# A nanobody against the sulfur carrier protein ThiS

The target was ThiS from Bacillota: MVVEVRLYATLRRYTPTRPNGVITVEVPAGITVLDLVKKIEVDPTEIHLIMINGIGCELEKIICDGDRVGLFPPVGGG

The starting nanobody was: EVQLLESGGGLVQAGDSLRLSCAASGRLFSEYAMGWFRQAPGKEREFVAAIDRFEGTTYYADSVKGRFTISRDNAKNTVYLQMNSLKPEDTAIYYCAARVGIRPRLIRLPEKYDYWGQGTQVTVSS

The two are predicted to dock like this:
């Protein structure tokens, strides 16, 4: 399945050639947000808030084809 | 699923140049980091060069720096390896690979690549 991932704030350092922080990835169907985060090599401890299609969720949420996943780091400290 | 097909290998003499191509399937090519690895007989697969997604940063093994150039053409779903000043020690099977991971420090590690081509033989005679 294909998922759009938007990286916010300090997470954008992983995609320096994409100023909007958006990447599109192909992943197996039926995976969770945690599985996606590990697959793209973002450290789960760097994530404070997760949104799928604008709705907040937990790492255990199962992702569907065409979902838009926003990953937000902790605010403060830096 | 991405499928990768290498081409352009062959038998050449030391000092010659070769250009390898890797054609990729699918519409997400620009979203992958791409790498070239090689494996000589009796040796482990080693990193040669990589290019990050989009118009990304390039990375080279010290043994090929200044001689090899990796590039990508996102419109043609193709990654290239221009190999100049070839030496007999460059003799190997060259593999194209693609990865979804985004951490730059891991781009040199073959176990961090998700899709692999069949390989193309490059033989450099003295």

The site took in the target's Tyr14 and the loop from Thr15 to Arg18, a strand from Ile23 to Glu26, and the stretch from Lys39 to Val42, where a helix ends. The binder's CDR1 lay along the strand, CDR2 met the loop, and CDR3 reached Tyr14 and the helix end. Numbering runs sequentially along each chain, without an antibody scheme.

Every structure and binding outcome here was a prediction, with no measurement behind it. Each candidate was made from the running best and compared with it.

## Across the three binding loops

We began with tryptophan in place of Phe54, which rested on target Arg18, and aspartate in place of Leu106, which rested on target Glu41. The predicted effect was much weaker binding. No reliable pose emerged. Aspartate may have been repelled by Glu41, but the bulkier ring could also have been responsible.

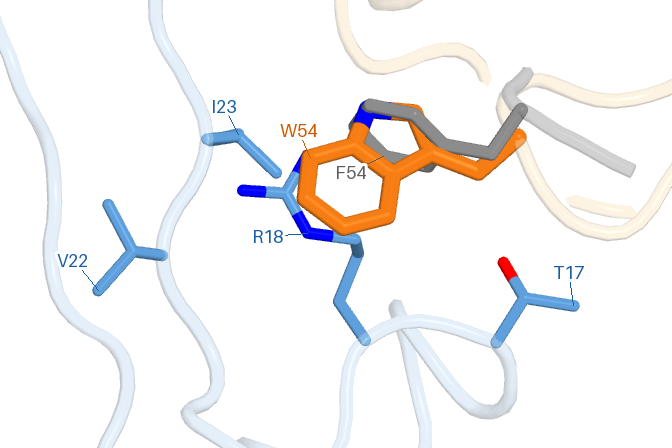
Tryptophan in place of Phe54, overlaid on the earlier pose near target Arg18 and Ile23, with the old side chain gray, the new one orange and target residues blue. The close-ups each come from a single predicted structure, whose polar contacts are dashed; the discussion ignores those that don't recur across predictions.

Next came tyrosine in place of Ile102 and histidine in place of Arg103. The isoleucine packed against target Tyr14 and Val42, while the arginine contacted Tyr14 and Glu41 and formed a salt bridge with target Glu46. This was predicted to be a poorer binder than the running best. The complex could not be modelled with confidence; perhaps the rings crowded a stretch where binder and target backbones met.

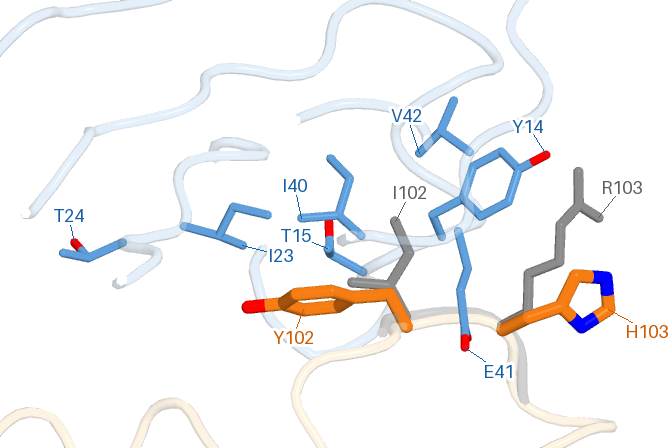
Tyrosine in place of Ile102 and histidine in place of Arg103, near target Tyr14, Glu41 and Val42.

Another candidate had tyrosine in place of Arg53, which only grazed target Thr17 and Ile23, and glycine in place of Asp114, the salt-bridge partner of target Lys39. In silico, it looked like a major downgrade. Its placement was uncertain, and although glycine cannot make that bridge, either substitution could have mattered.

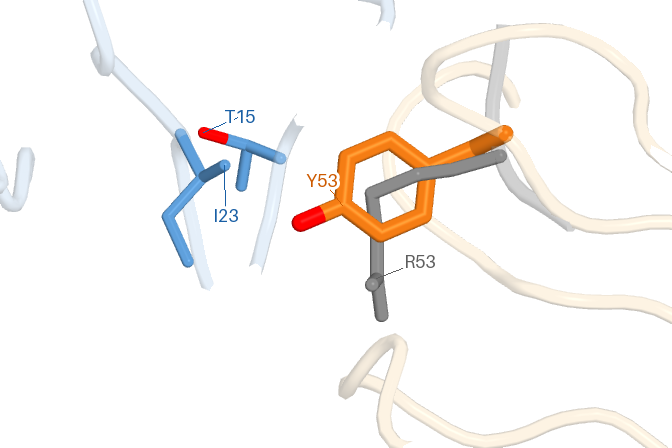
Tyrosine in place of Arg53, overlaid on the earlier pose near target Thr15 and Ile23.

In CDR1 we tried aspartate in place of Glu31 and phenylalanine in place of Tyr32. The glutamate paired with target Arg18 and hydrogen-bonded to the backbone of target Thr24; the tyrosine brushed target Glu26. Together the substitutions compromised the predicted affinity. There was no dependable pose, but aspartate may have been too short to reach both partners.

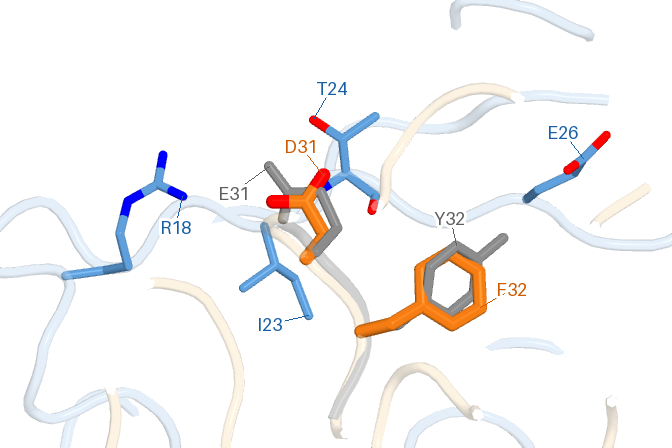
Aspartate in place of Glu31 and phenylalanine in place of Tyr32, overlaid on the earlier pose near target Arg18, Thr24 and Glu26.

## CDR3 and the target's Glu41

Then came a single substitution, arginine in place of Leu106, the residue lying against target Glu41. The predicted effect was far stronger binding, and this became the running best. The arginine formed a salt bridge with Glu41, suggesting that this acid welcomed a positive partner. Elsewhere, binder Phe54 gained packing on target Thr15 and Pro16, and the backbone of binder Ser30 bonded to target Arg18, although Val100 and Ile102 in CDR3 lost some packing.

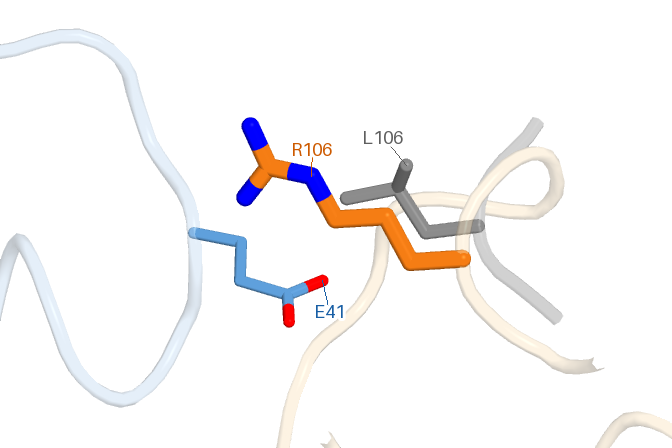
Arginine in place of Leu106, beside target Glu41.

On that background we put lysine in place of Arg99, which bridged to target Glu41, and asparagine in place of Arg103, with its contacts to target Tyr14, Glu41 and Glu46. This was expected to be a better binder, and both substitutions were carried forward. Lysine kept its bridge. Asparagine kept packing and a backbone hydrogen bond to Glu41, but gave up Tyr14 and Glu46. Binder Ile102 reached target Ile23, and binder Tyr115 bonded to target Glu26. Slimmer side chains may have let the loop settle, though neither could be credited alone.

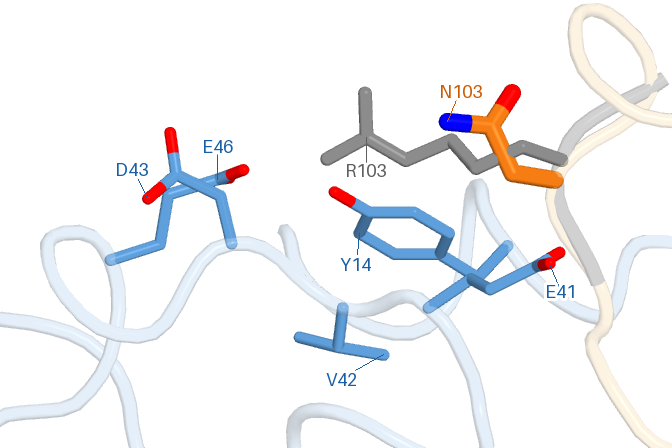
Asparagine in place of Arg103, near target Tyr14, Glu41 and Glu46.

We next combined aspartate in place of Glu31, still holding target Arg18 and Thr24, with histidine in place of Arg106, which now packed on target Glu41. Computationally, this looked like a steep downgrade. No convincing pose was found. Both replacements were shorter, and histidine is mostly uncharged, so either might have served its partner less well.

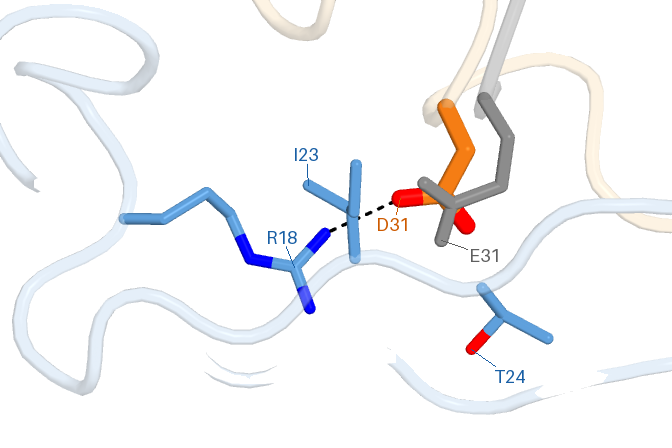
Aspartate in place of Glu31, near target Arg18 and Thr24.

## CDR2 and the target's Thr15 to Arg18 loop

By now binder Phe54 lay across target Thr15 through Arg18 and Ile23. We tried tyrosine in place of it, with isoleucine in place of Asp114, the partner of target Lys39. Predicted affinity was badly compromised. The pose was unreliable; the added hydroxyl may have fitted poorly, and isoleucine offered Lys39 no charge.

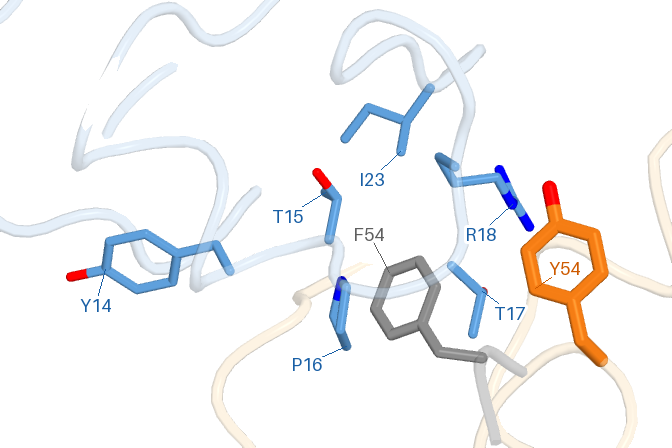
Tyrosine in place of Phe54, overlaid on the earlier pose beside target Thr15 through Arg18.

Tryptophan in place of Arg53 came alone, at a residue that just skimmed target Arg18. The computed effect was much weaker binding. No clear pose resulted, and so slight a contact did not explain the loss. The arginine may have supported the binder's own loops.

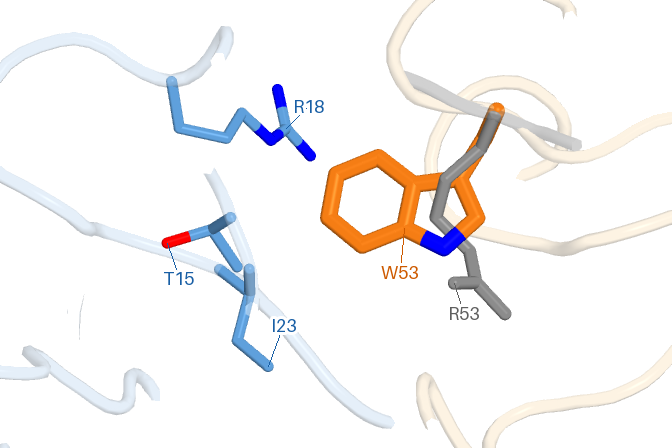
Tryptophan in place of Arg53, near target Thr15, Arg18 and Ile23.

We then paired tyrosine in place of that same Arg53 with tyrosine in place of Glu55, which leaned on target Pro16. This was predicted to be a far poorer binder than the running best. It could not be placed with confidence, consistent with position 53 tolerating rings poorly, though the two effects were inseparable.

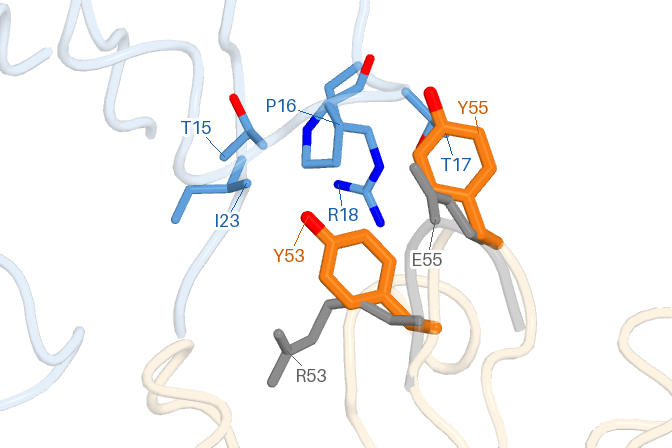
Tyrosines in place of Arg53 and Glu55, overlaid on the earlier pose near target Pro16 and Arg18.

The next candidate had glutamine in place of Glu31 and methionine in place of Phe54, changing the partner of target Arg18 and the ring against the target loop. In silico, it looked like a large step down. Its pose was uncertain. Glutamine keeps the length but loses the charge, and methionine lacks a flat face, so both were plausible causes.

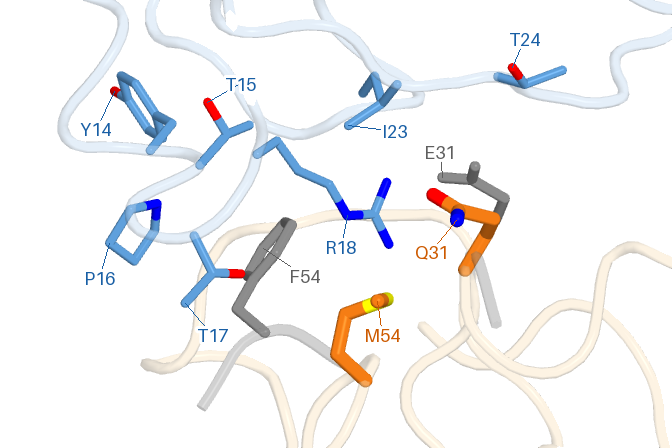
Glutamine in place of Glu31 and methionine in place of Phe54, overlaid on the earlier pose near target Pro16, Arg18 and Thr24.

We also tried glutamate in place of Arg53, at the fringe of target Arg18, with histidine in place of Arg106, against target Glu41. Modelled affinity fell sharply. No trustworthy pose showed whether the new acid found Arg18, and histidine at 106 had already accompanied one large loss.

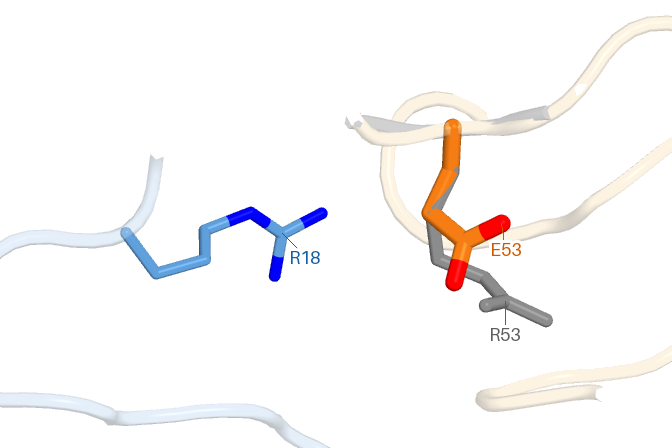
Glutamate in place of Arg53, overlaid on the earlier pose near target Arg18.

Tyrosine in place of Phe54, against the target loop, returned with alanine in place of Asn103, which packed on target Glu41. The expected effect was far weaker binding. Again the placement was doubtful. Two losses with different companions cast suspicion on the tyrosine without isolating it.

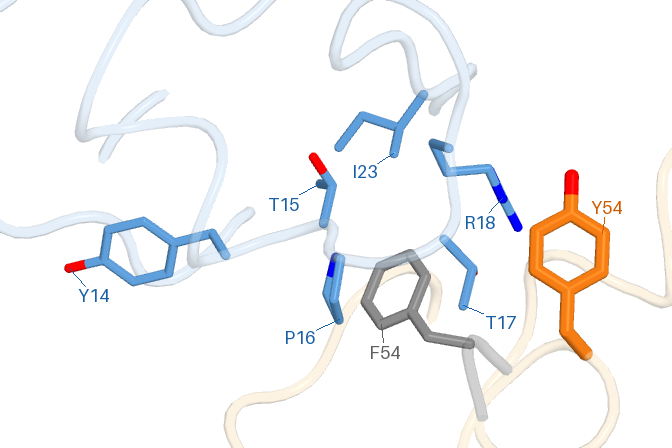
Tyrosine in place of Phe54, overlaid on the earlier pose near target Pro16, Arg18 and Ile23.

Then we put asparagine in place of Phe54 and serine in place of Glu55, both of which packed on the target loop. This was modelled as a much poorer binder. Asparagine hydrogen-bonded to the backbone of target Tyr14 and stayed on target Thr17, but lost the ring's other packing, while serine left target Pro16. A new hydrogen bond apparently could not replace that broad contact.

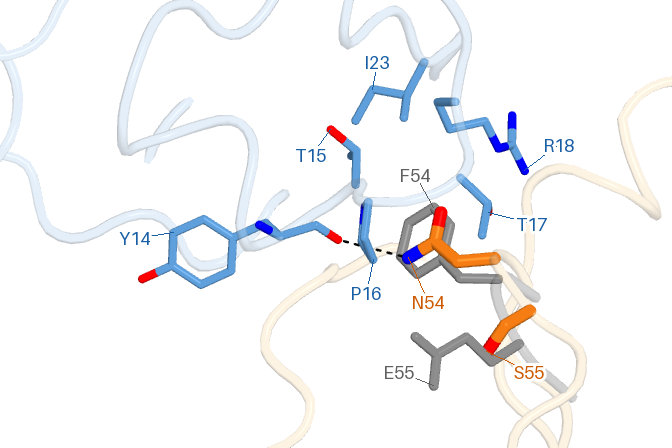
Asparagine in place of Phe54 and serine in place of Glu55, near target Tyr14, Pro16 and Thr17.

## CDR3 and the edge of CDR1

Beside target Glu41, we tried leucine in place of Arg106, which packed against it, and arginine in place of Lys112, which hardly reached it. Computationally, this looked like an upgrade, and it became the running best. The restored leucine packed on Glu41, and Arg112 formed a salt bridge with it. Position 106 thus did not have to be positive, perhaps because a neighbor could supply the charge.

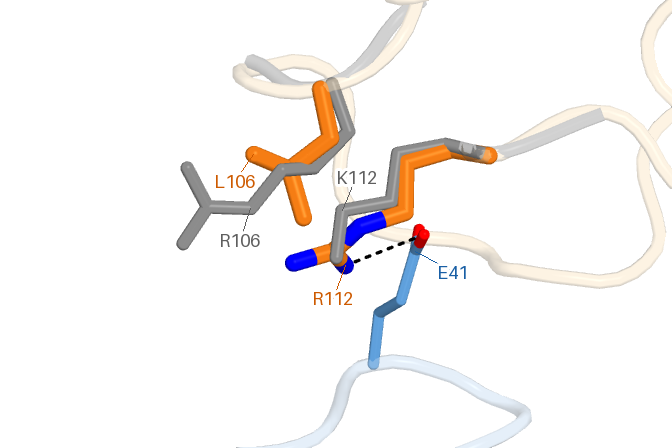
Leucine in place of Arg106 and arginine in place of Lys112, beside target Glu41.

Histidine in place of Lys99 changed another salt-bridge partner of target Glu41. On its own, it severely compromised the predicted affinity. Histidine packed on Glu41 and hydrogen-bonded to it, but the bridge was gone, and binder Phe54 slipped off target Thr15 and Pro16. Although binder Leu28 gained packing, the result suggested that position 99 needed a long, positive side chain.

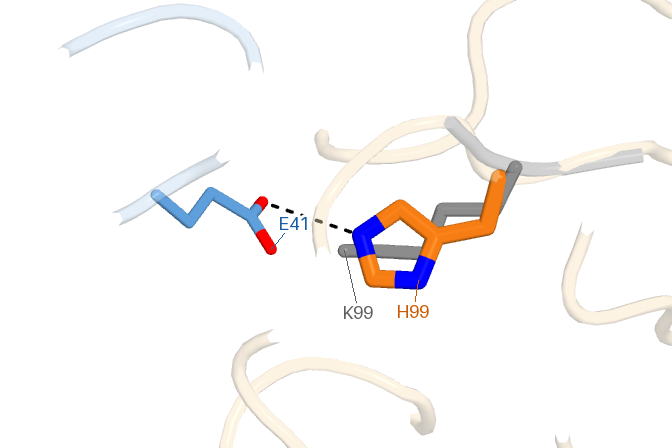
Histidine in place of Lys99, beside target Glu41.

Next were serine in place of Leu28, which lay on target Thr24, and glutamate in place of Asp114, paired with target Lys39. The predicted effect was weaker binding. Glutamate kept the salt bridge, whereas serine made no lasting contact. The missing leucine packing was a plausible cause, though it was not tested separately.

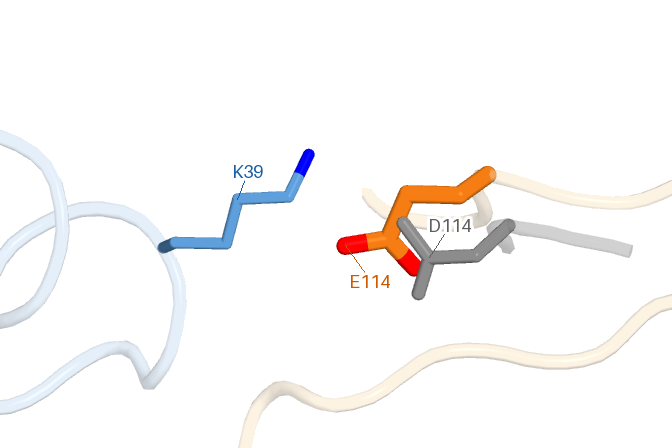
Glutamate in place of Asp114, beside target Lys39.

We tried asparagine in place of Leu28, again at target Thr24, with histidine in place of Gly101, which lightly touched target Lys39, Ile40 and Glu41. This was expected to be a far poorer binder. No firm pose emerged; there may have been little room for a side chain at 101, and asparagine is a poor stand-in for leucine's hydrophobic surface.

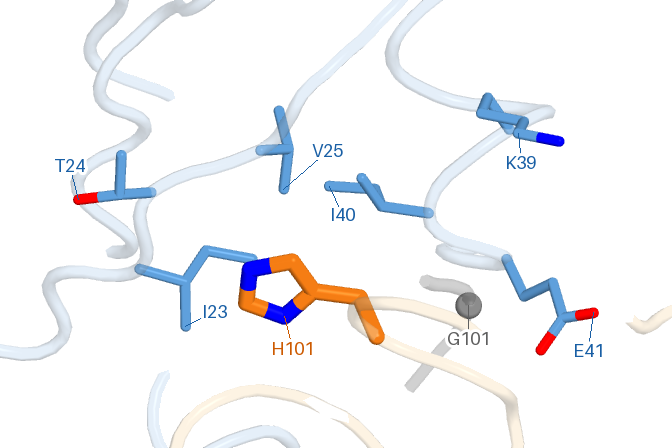
Histidine in place of Gly101, overlaid on the earlier pose near target Lys39, Ile40 and Glu41.

We also put arginine in place of Ile102, nestled among target Tyr14, Ile23 and Val42, and lysine in place of Arg112, which bridged to target Glu41. In silico, this looked like a severe downgrade. The pose was unresolved. Lysine at 112 had been tolerated earlier, which pointed toward the cost of forcing a charge into a hydrophobic patch.

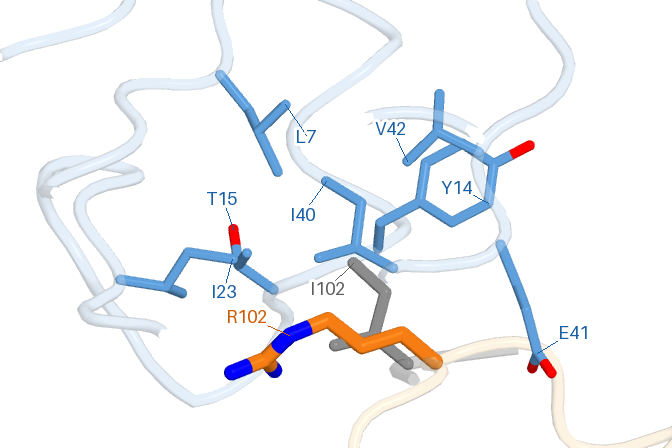
Arginine in place of Ile102, near target Tyr14, Ile23 and Val42.

## The whole interface

The best design overall was: EVQLLESGGGLVQAGDSLRLSCAASGRLFSEYAMGWFRQAPGKEREFVAAIDRFEGTTYYADSVKGRFTISRDNAKNTVYLQMNSLKPEDTAIYYCAAKVGINPRLIRLPERYDYWGQGTQVTVSS

It carried lysine in place of Arg99, asparagine in place of Arg103 and arginine in place of Lys112, with position 106 back at leucine. It was predicted to bind far better than the starting nanobody, with a confidently modelled interface.

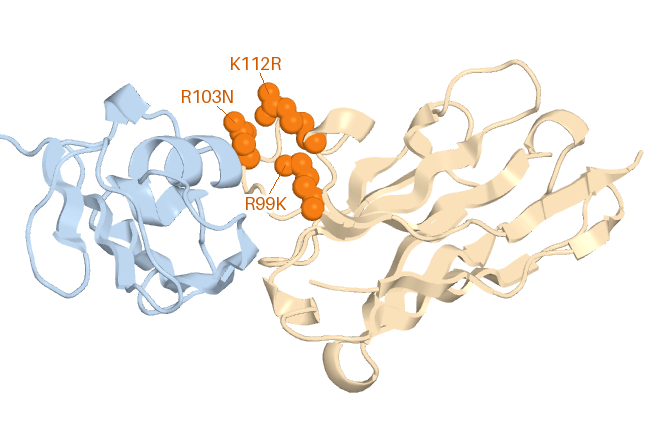
The final complex, with the target pale blue, the binder pale orange and side chains that differ from the start as orange spheres.

What did this target want? The predictions favored positive partners for its Glu41, supplied by binder Lys99 and Arg112, with Asn103 and Leu106 packed alongside. They favored acids opposite its basic residues, binder Glu31 at Arg18 and Asp114 at Lys39. They also favored keeping the binder's hydrophobic contacts: Phe54 across the Thr15 to Arg18 loop, Ile102 among Tyr14, Ile23 and Val42, and Leu28 on Thr24.

The clearest things to avoid, each tested alone, were histidine at binder position 99 and tryptophan at 53. More tentatively, because those substitutions came in pairs, the predictions discouraged shortening or neutralizing Glu31, removing the acid at 114, putting aspartate or histidine at 106, and replacing Leu28, Phe54, Gly101 or Ile102.